Changes to a minibinder against a bacterial cupin protein

The target was a bacterial cupin type-2 domain-containing protein.

Target sequence: MNPSGKNYSVRSLGNVTSLGRIELHEALSLTGSEVTINELPSGVSVPFVHAHKNNEEVYVVLSGKGWLYIDGDEFEIKEGDAFRIDPNGARCIKADNASALRFICIQAKANSLEGFTQTDGIAVDVKPTWL

Starting minibinder sequence: SKYGIDYKHPSATQILNALKLIFKDKGKDPKSESAEYLANWFKKEFPDDWQAVRKYIKDVVGQEPTDEEVDAFVEHLVRVIAKQ

The two are predicted to dock like this:
């Protein structure tokens, strides 16, 4: 069910829309990032405003509506929105009073991205059975 | 836990649902009783579940909350329940 190898780990999370809160760094033994899957029930806020020492965060809203507080500003957020919060950003997120809010939060050390697909990817000369 | 909180990985959904069940089982009414009273009562009567709320806050915020901060969050949840 949860296969792994020298260079990978797979975890079946089941129905992500029924998940509460999951920390993937633990589940997948991550070393370069943290990924959390979160749900806030309707009307519920993250407990208080916080920031980070080193990590930037990227949020992706998977379903529902809510509000983002950031550095004195407040924005409505909804399914399909994505946003970045730098370490010093004072942030807090709340689900709308009529809707739960489900989102992925990704953390990585700010300023650590060294290349991406176009400059970090390399081809390997092997084929899966479907090619 | 008896009311559905996973003490290793508590979530906001688990905690809110647990509070609803606890209030129903113990005859507490979040619409008529103060959030401060219910939060203090919950802390005294359900200390293991209260500690799970503490862990949830620590997991989300990244630092150990004070007892007052945990109680304030429980009060927030009571008010959410009262509005439903």
């Amino acid at each position: 069910m949860n296969p792994s190898g020298k260079n990978y780990s797979v975890r079946s999370l089941g129905n992500v829309t029924s998940l509460g809160r999951i920390e993937l760094h633990e589940a997948l033994s991550l070393t370069g990032s943290e990924v959390t899957i979160n749900e806030l029930p309707s009307g519920v806020s993250v407990p208080f405003v916080h920031a980070h020492k080193n990590n930037e965060e990227v949020y992706v809203v998977l379903s529902g509506k809510g509000w983002l507080y950031i550095d004195g500003d407040e924005f409505e957020i909804k399914e399909g929105d994505a946003f970045r919060i730098d370490p010093n950003g004072a942030r807090c997120i709340k689900a709308d009073n009529a809707s739960a809010l489900r989102f992925i939060c990704i953390q990585a050390k700010a300023n650590s991205l060294e290349g991406f697909t176009q400059t970090d990817g390399i081809a390997v000369d092997v084929k899966p059975t479907w090619l | 836990s008896k009311y559905g909180i996973d003490y290793k990985h508590p979530s906001a959904t688990q905690i809110l649902n647990a509070l609803k069940l606890i209030f129903k089982d113990k005859g507490k009414d979040p619409k008529s009783e103060s959030a401060e009273y219910l939060a203090n009562w919950f802390k005294k009567e359900f200390p293991d579940d209260w500690q799970a709320v503490r862990k949830y806050i620590k997991d989300v915020v990244g630092q150990e909350p004070t007892d007052e901060e945990v109680d304030a969050f429980v009060e927030h949840l009571v008010r959410v329940i009262a509005k439903q």

All structures described here were predicted by computer, and every outcome came from scoring those modelled interfaces, with nothing measured.

1. The first change, E69R, reversed the charge of a glutamate in the binder's fourth helix that lay against target F48. The variant scored level with the starting design, which remained the baseline. Arginine rested on the same ring, suggesting that the contact used the hydrocarbon stem of the side chain and cared little about the charge at its tip.

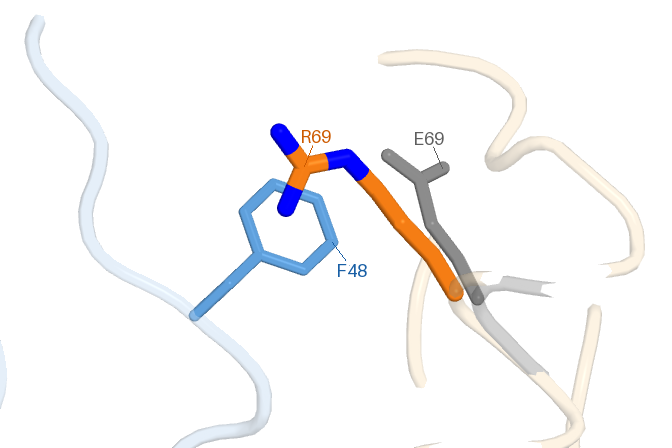
E69R beside target F48, with the old side chain in gray, the new one in orange and the target in blue. Here and below, any dashes link polar atoms that lie close in one sampled model; a bond that most other predictions lack is treated as absent in the text.

2. In A12V+H76K+L77M, the binder's A12, in the first helix, had sat against target P41. In the fourth helix, H76 had touched target V44 and S45 and hydrogen-bonded to the S45 backbone, while L77 had touched V44. The variant was a far poorer predicted binder and was dropped. V12 met target L40 and V44 and M77 stayed on V44, but K76 only grazed P47. Binder L16 also lost target V44, and V80 lost G43. Extra bulk at position 12 may have shifted the binder, although the three changes could not be separated.

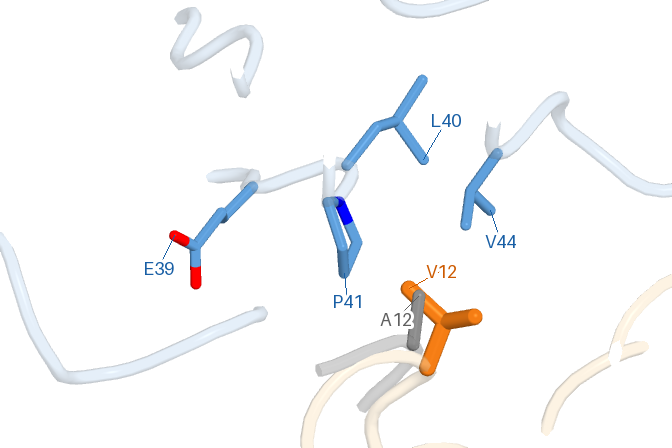
A12V with target E39, L40, P41 and V44.

3. K8L replaced a binder loop lysine that had no consistent contact with the target. The change was predicted to be harmless but brought no gain, so the baseline stood. Leucine found no regular partner either, and presumably had no target surface against which to bury itself.

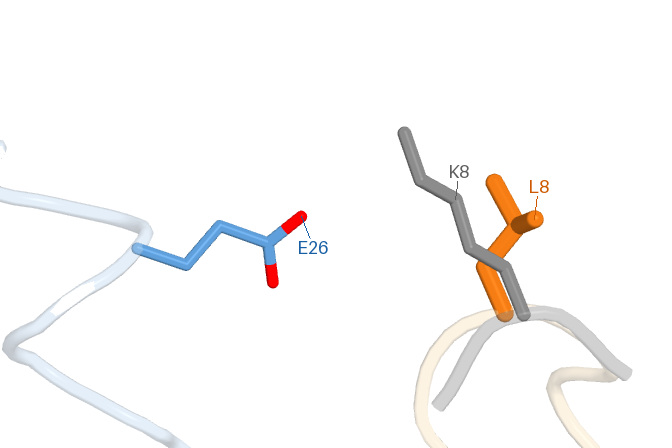
K8L shown with target E26.

4. The next variant combined P10L+I57V+E69D. Binder P10, in a loop, had brushed target R21; I57, in the third helix, had rested on target P47 and F48; and E69 had lain against F48. It came out about even in the prediction and was not kept. L10 still only brushed R21, D69 stayed on F48, and the shorter V57 held P47 alone. Binder V60 gained a contact with target P47 as Y56 lost one, so small adjustments among neighbours may have absorbed the trimming.

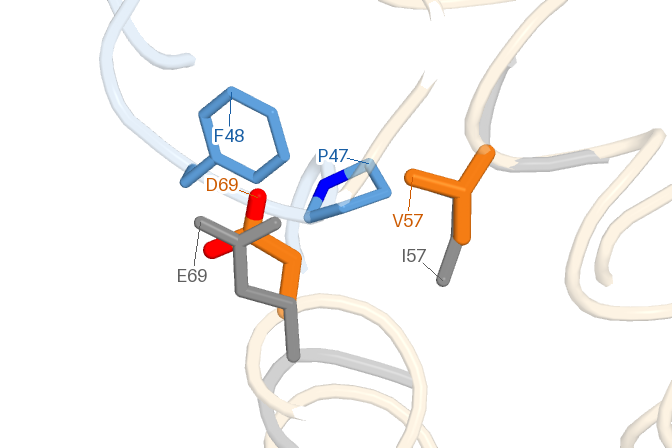
I57V and E69D with target P47 and F48.

5. T13V+L16F+F73Y involved two binder helices. In the first, T13 had lightly touched target E39 and P41, and L16 had sat on P41 and V44; in the fourth, F73 had leaned on target P47. This variant was a better predicted binder and became the baseline. V13 made fuller contact with E39 and P41, F16 kept the leucine's partners, and Y73 held P47 while adding a hydrogen bond to the target S45 backbone. Binder S11 also gained target R21 and V60 gained P47, while A12 eased off P41. Both the closer nonpolar fit and the tyrosine hydroxyl were plausible contributors, but none of the changes was made alone.

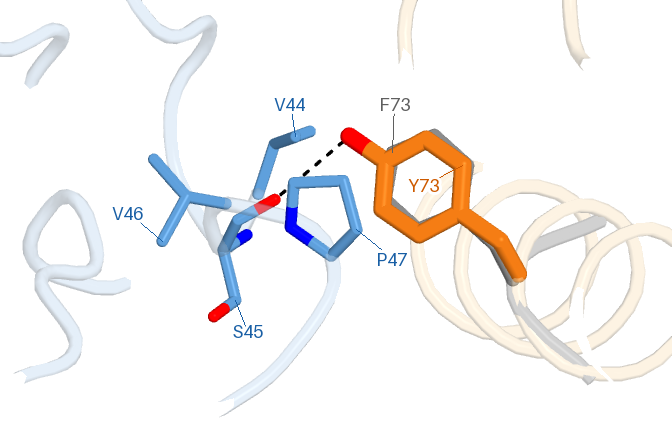
F73Y with target V44, S45, V46 and P47.

6. H76E put an acid in place of the binder histidine that touched target V44 and S45 and hydrogen-bonded to the S45 backbone. The variant scored about the same as the baseline, which kept its histidine. E76 made no lasting target contact, while binder V60 picked up target V46. The contacts did not readily explain why so much could be given up, but the histidine's hydrogen bond appeared dispensable in this setting.

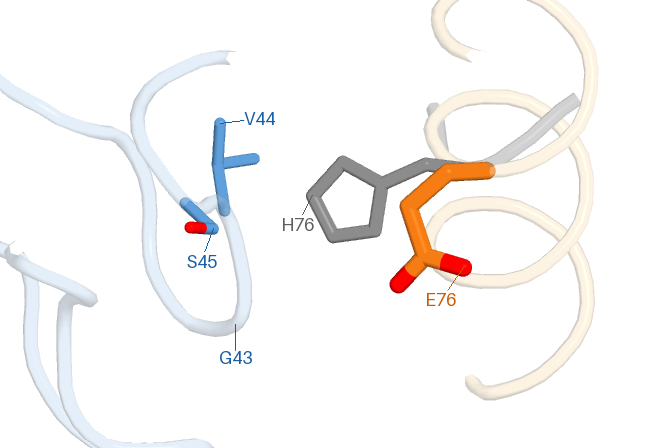
H76E with target G43, V44 and S45.

7. S11G+E69G+Q84N shortened three binder side chains. S11, in a loop, had lain against target G20 and R21, E69 against F48, and the C-terminal Q84 had just reached S42. Together the changes were predicted to be harmless, and the baseline stayed as it was. Both glycines kept only glancing contact with the old partners, and N84 remained marginal. Binder Q14 gained target G20, and V60 formed a backbone hydrogen bond with target H50. Either these compensated, or the removed side chains had contributed little.

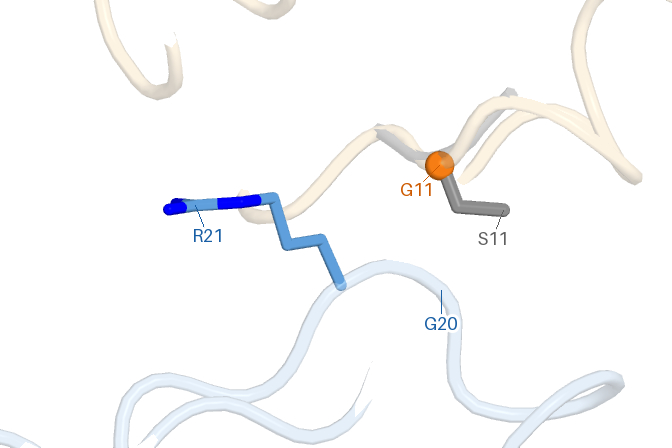
S11G with target G20 and R21.

8. With L77E, a charge replaced the fourth-helix leucine that rested on target V44. The variant came out behind in the prediction, and leucine was retained. Glutamate still reached V44, so the likely difficulty was chemical. A carboxylate beside a valine gives up some of its water and receives no polar partner in return.

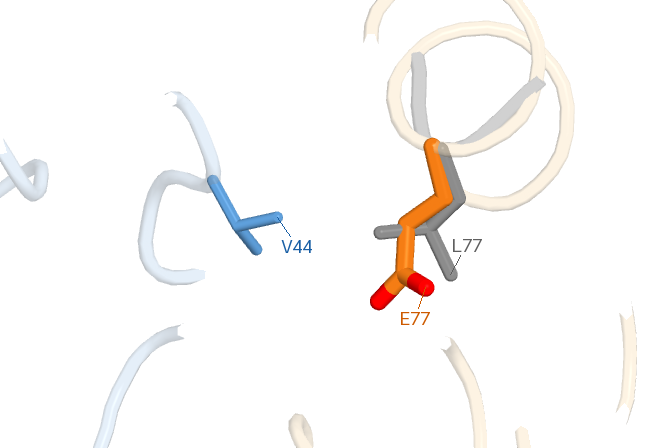
L77E beside target V44.

9. Y73A removed the binder ring that lay on target P47, along with its hydrogen bond to the target S45 backbone. The change was predicted to be harmful and was not carried forward. Alanine still touched P47, but the hydrogen bond was gone, and binder Y56 and V60 both lost P47 as well. The tyrosine therefore seemed to help seat its neighbours around the proline, though this variant could not distinguish the value of the ring from that of the hydroxyl.

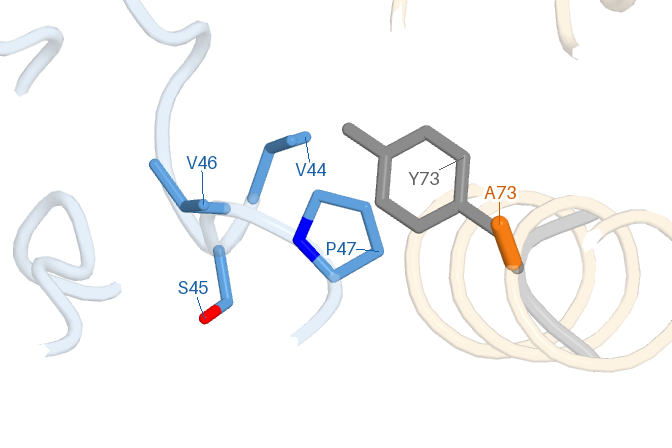
Y73A with target V44, S45, V46 and P47.

10. Q63F altered the loop after the binder's third helix, where glutamine had made no regular contact with the target. The variant scored above the baseline and took its place. F63 settled against target F48, and binder V60 gained target V46. As this was the only change, the gain could be assigned to it, most likely because the new ring covered more of F48 and extended the hydrophobic patch formed by binder I57 and V61.

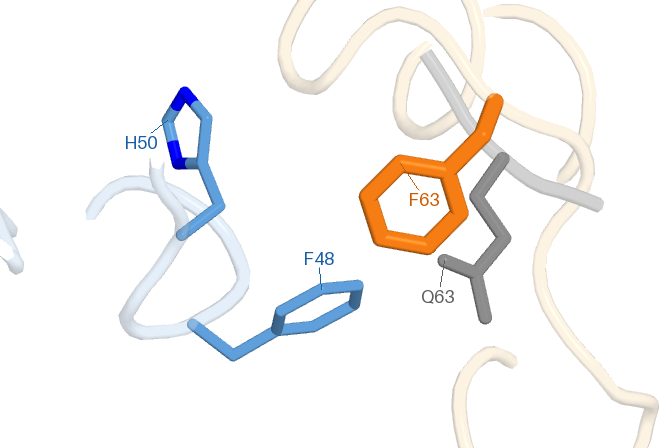
Q63F with target F48 and H50.

11. In F63Q+H76Q+L77M, the binder residues replaced were F63 on target F48, H76 on V44 and S45 with its bond to the S45 backbone, and L77 on V44. The result was a poorer predicted binder, and the baseline held. Q63 had no stable partner, Q76 preserved the hydrogen bond without the histidine's packing, and M77 only skimmed V44. Undoing the previous gain might have been enough to explain the drop, with thinner coverage of V44 possibly adding to it.

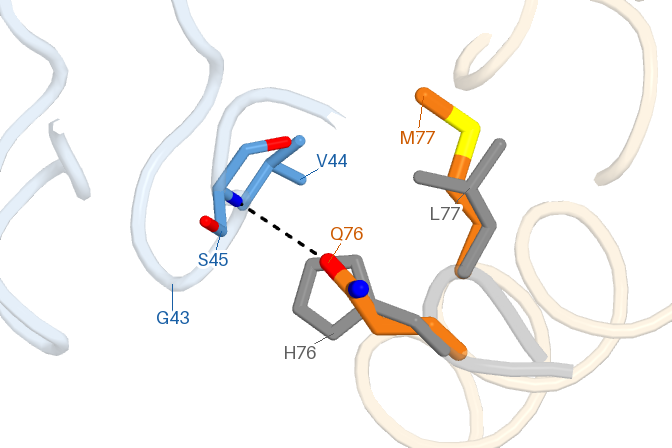
H76Q and L77M with target G43, V44 and S45.

12. I57Y placed an aromatic ring in the third helix, where isoleucine had touched target P47 and F48. The prediction put it neither ahead nor behind, and I57 stayed. Tyrosine kept both partners, but its surroundings rearranged: binder A72 and Y73 gained target F48, V61 and F63 lost it, and V60 lost target R21. It looked like an even trade, with F48 covered by a different set of side chains.

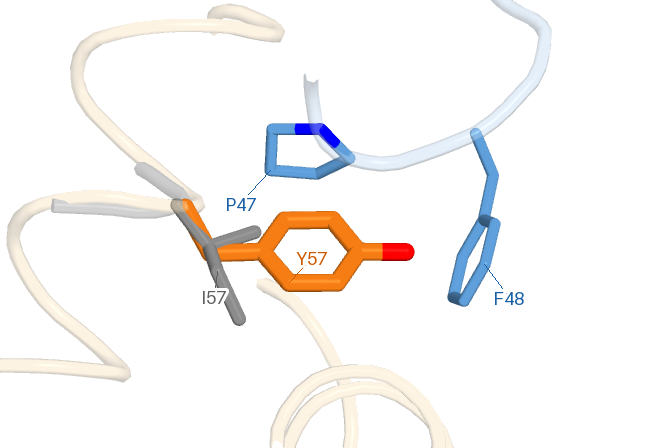
I57Y with target P47 and F48.

13. A12R introduced a long, charged side chain into the first helix, where alanine had made only faint contact with target E39, L40 and P41. The variant scored far below the baseline and was discarded. It could not be placed reliably on the target, so there were no new contacts to interpret. The alanine's faint contacts probably concealed a tight space that arginine could not enter, even with the acidic E39 nearby.

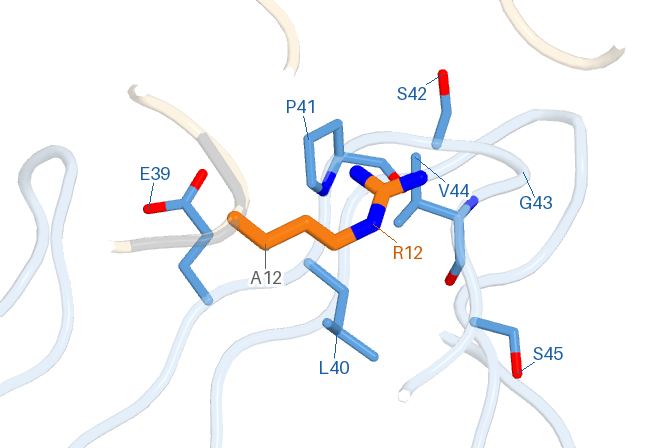
A12R laid onto the earlier design's pose, with target residues E39 through S45.

14. H76M exchanged the binder histidine, with its contacts on target V44 and S45 and its bond to the S45 backbone, for a flexible nonpolar residue. This was predicted to be harmful, and histidine remained. Methionine touched only S45 and made no hydrogen bond. Those losses were an incomplete explanation, since H76E had shed even more without penalty on the earlier baseline. The site may prefer a polar side chain, or the two baselines may have responded differently.

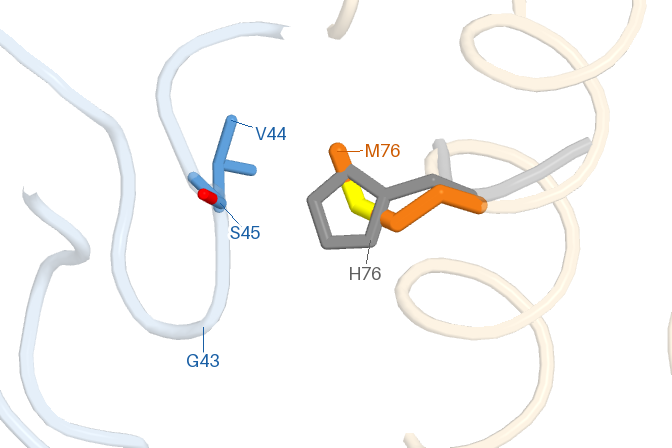
H76M with target G43, V44 and S45.

15. V13Y+E69F+H76Y put aromatic rings where binder V13 had met target E39 and P41, E69 had met F48, and H76 had touched V44 and bonded to S45. The variant came out far behind in the prediction and was set aside. Y13 lay on target L19 instead, F69 covered P47 and F48, and binder I57 lost F48. Y76 touched target S45 and hydrogen-bonded to the backbones of G43 and S45. The added bulk may have disturbed the overall fit by more than the new contacts could repay, though no single change could be blamed.

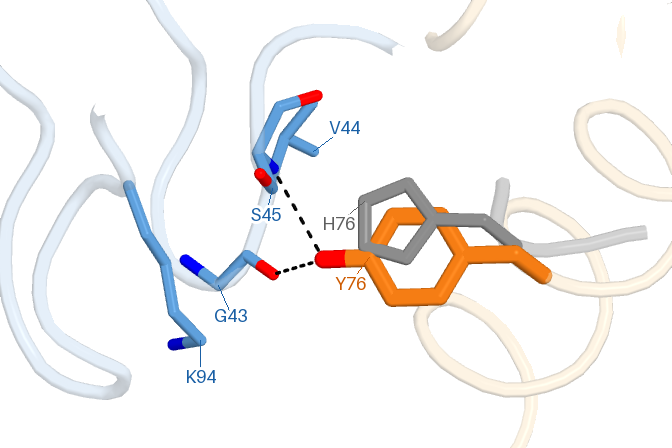
H76Y with target G43, V44, S45 and K94.

16. A12E+L77K+Q84M changed the binder alanine that grazed target E39, L40 and P41, the leucine on target V44, and the terminal glutamine that brushed S42. It was a much poorer predicted binder, leaving the baseline unchanged. No dependable arrangement of the complex emerged. Crowding at position 12 and a charge beside V44 would both have fitted the earlier results, but their shares remained unresolved.

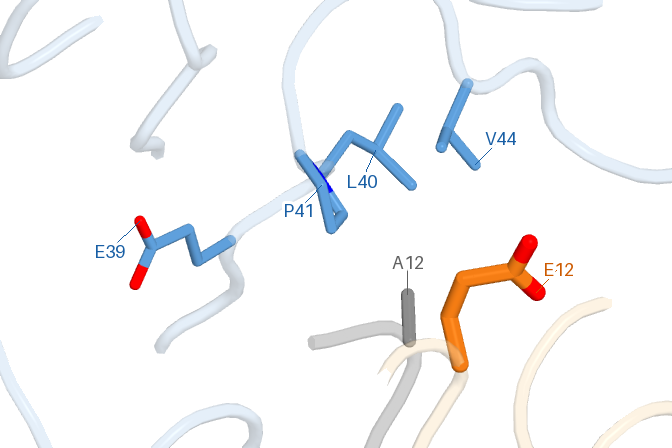
A12E with target E39, L40, P41 and V44.

The best design overall was variant 10, which carried T13V+L16F+Q63F+F73Y. It was a better predicted binder than the starting design, and its interface was modelled with confidence.

Final sequence: SKYGIDYKHPSAVQIFNALKLIFKDKGKDPKSESAEYLANWFKKEFPDDWQAVRKYIKDVVGFEPTDEEVDAYVEHLVRVIAKQ

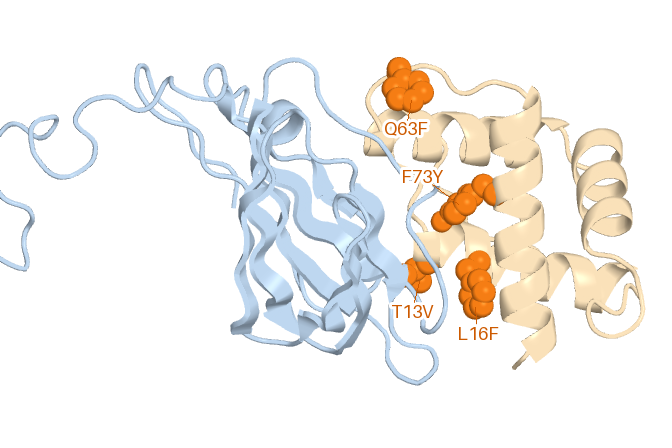
The whole final complex, with the target in pale blue, the binder in pale orange and the side chains that differ from the start as orange spheres.

The predictions favored a mostly nonpolar surface fitted around the target loop from P41 to H50. Binder V13 and F16 covered target P41; F16, L77 and V80 gathered around V44; Y56, I57, V60 and Y73 surrounded P47; and I57, V61 and F63 met F48. Hydrogen bonds ran from binder Y73 and H76 to the target S45 backbone and from binder H9 to target E26, with a further backbone bond between binder D59 and target R21.

The clearest predicted preferences in the binder, each supported by a single change, were phenylalanine over glutamine at 63, tyrosine over alanine at 73, leucine over glutamate at 77, and alanine over arginine at 12. Valine at 13 and phenylalanine at 16 were favored only as part of a group. Position 76 did about equally well with histidine or glutamate, position 57 accepted hydrophobic side chains of different sizes, and positions 8, 10, 11, 69 and 84 each tolerated at least one replacement. Above all, the predictions favored keeping position 12 small, since every variant that enlarged it fell far behind. They also argued against a charge at 77, methionine at 76, and placing large rings at 13, 69 and 76 together.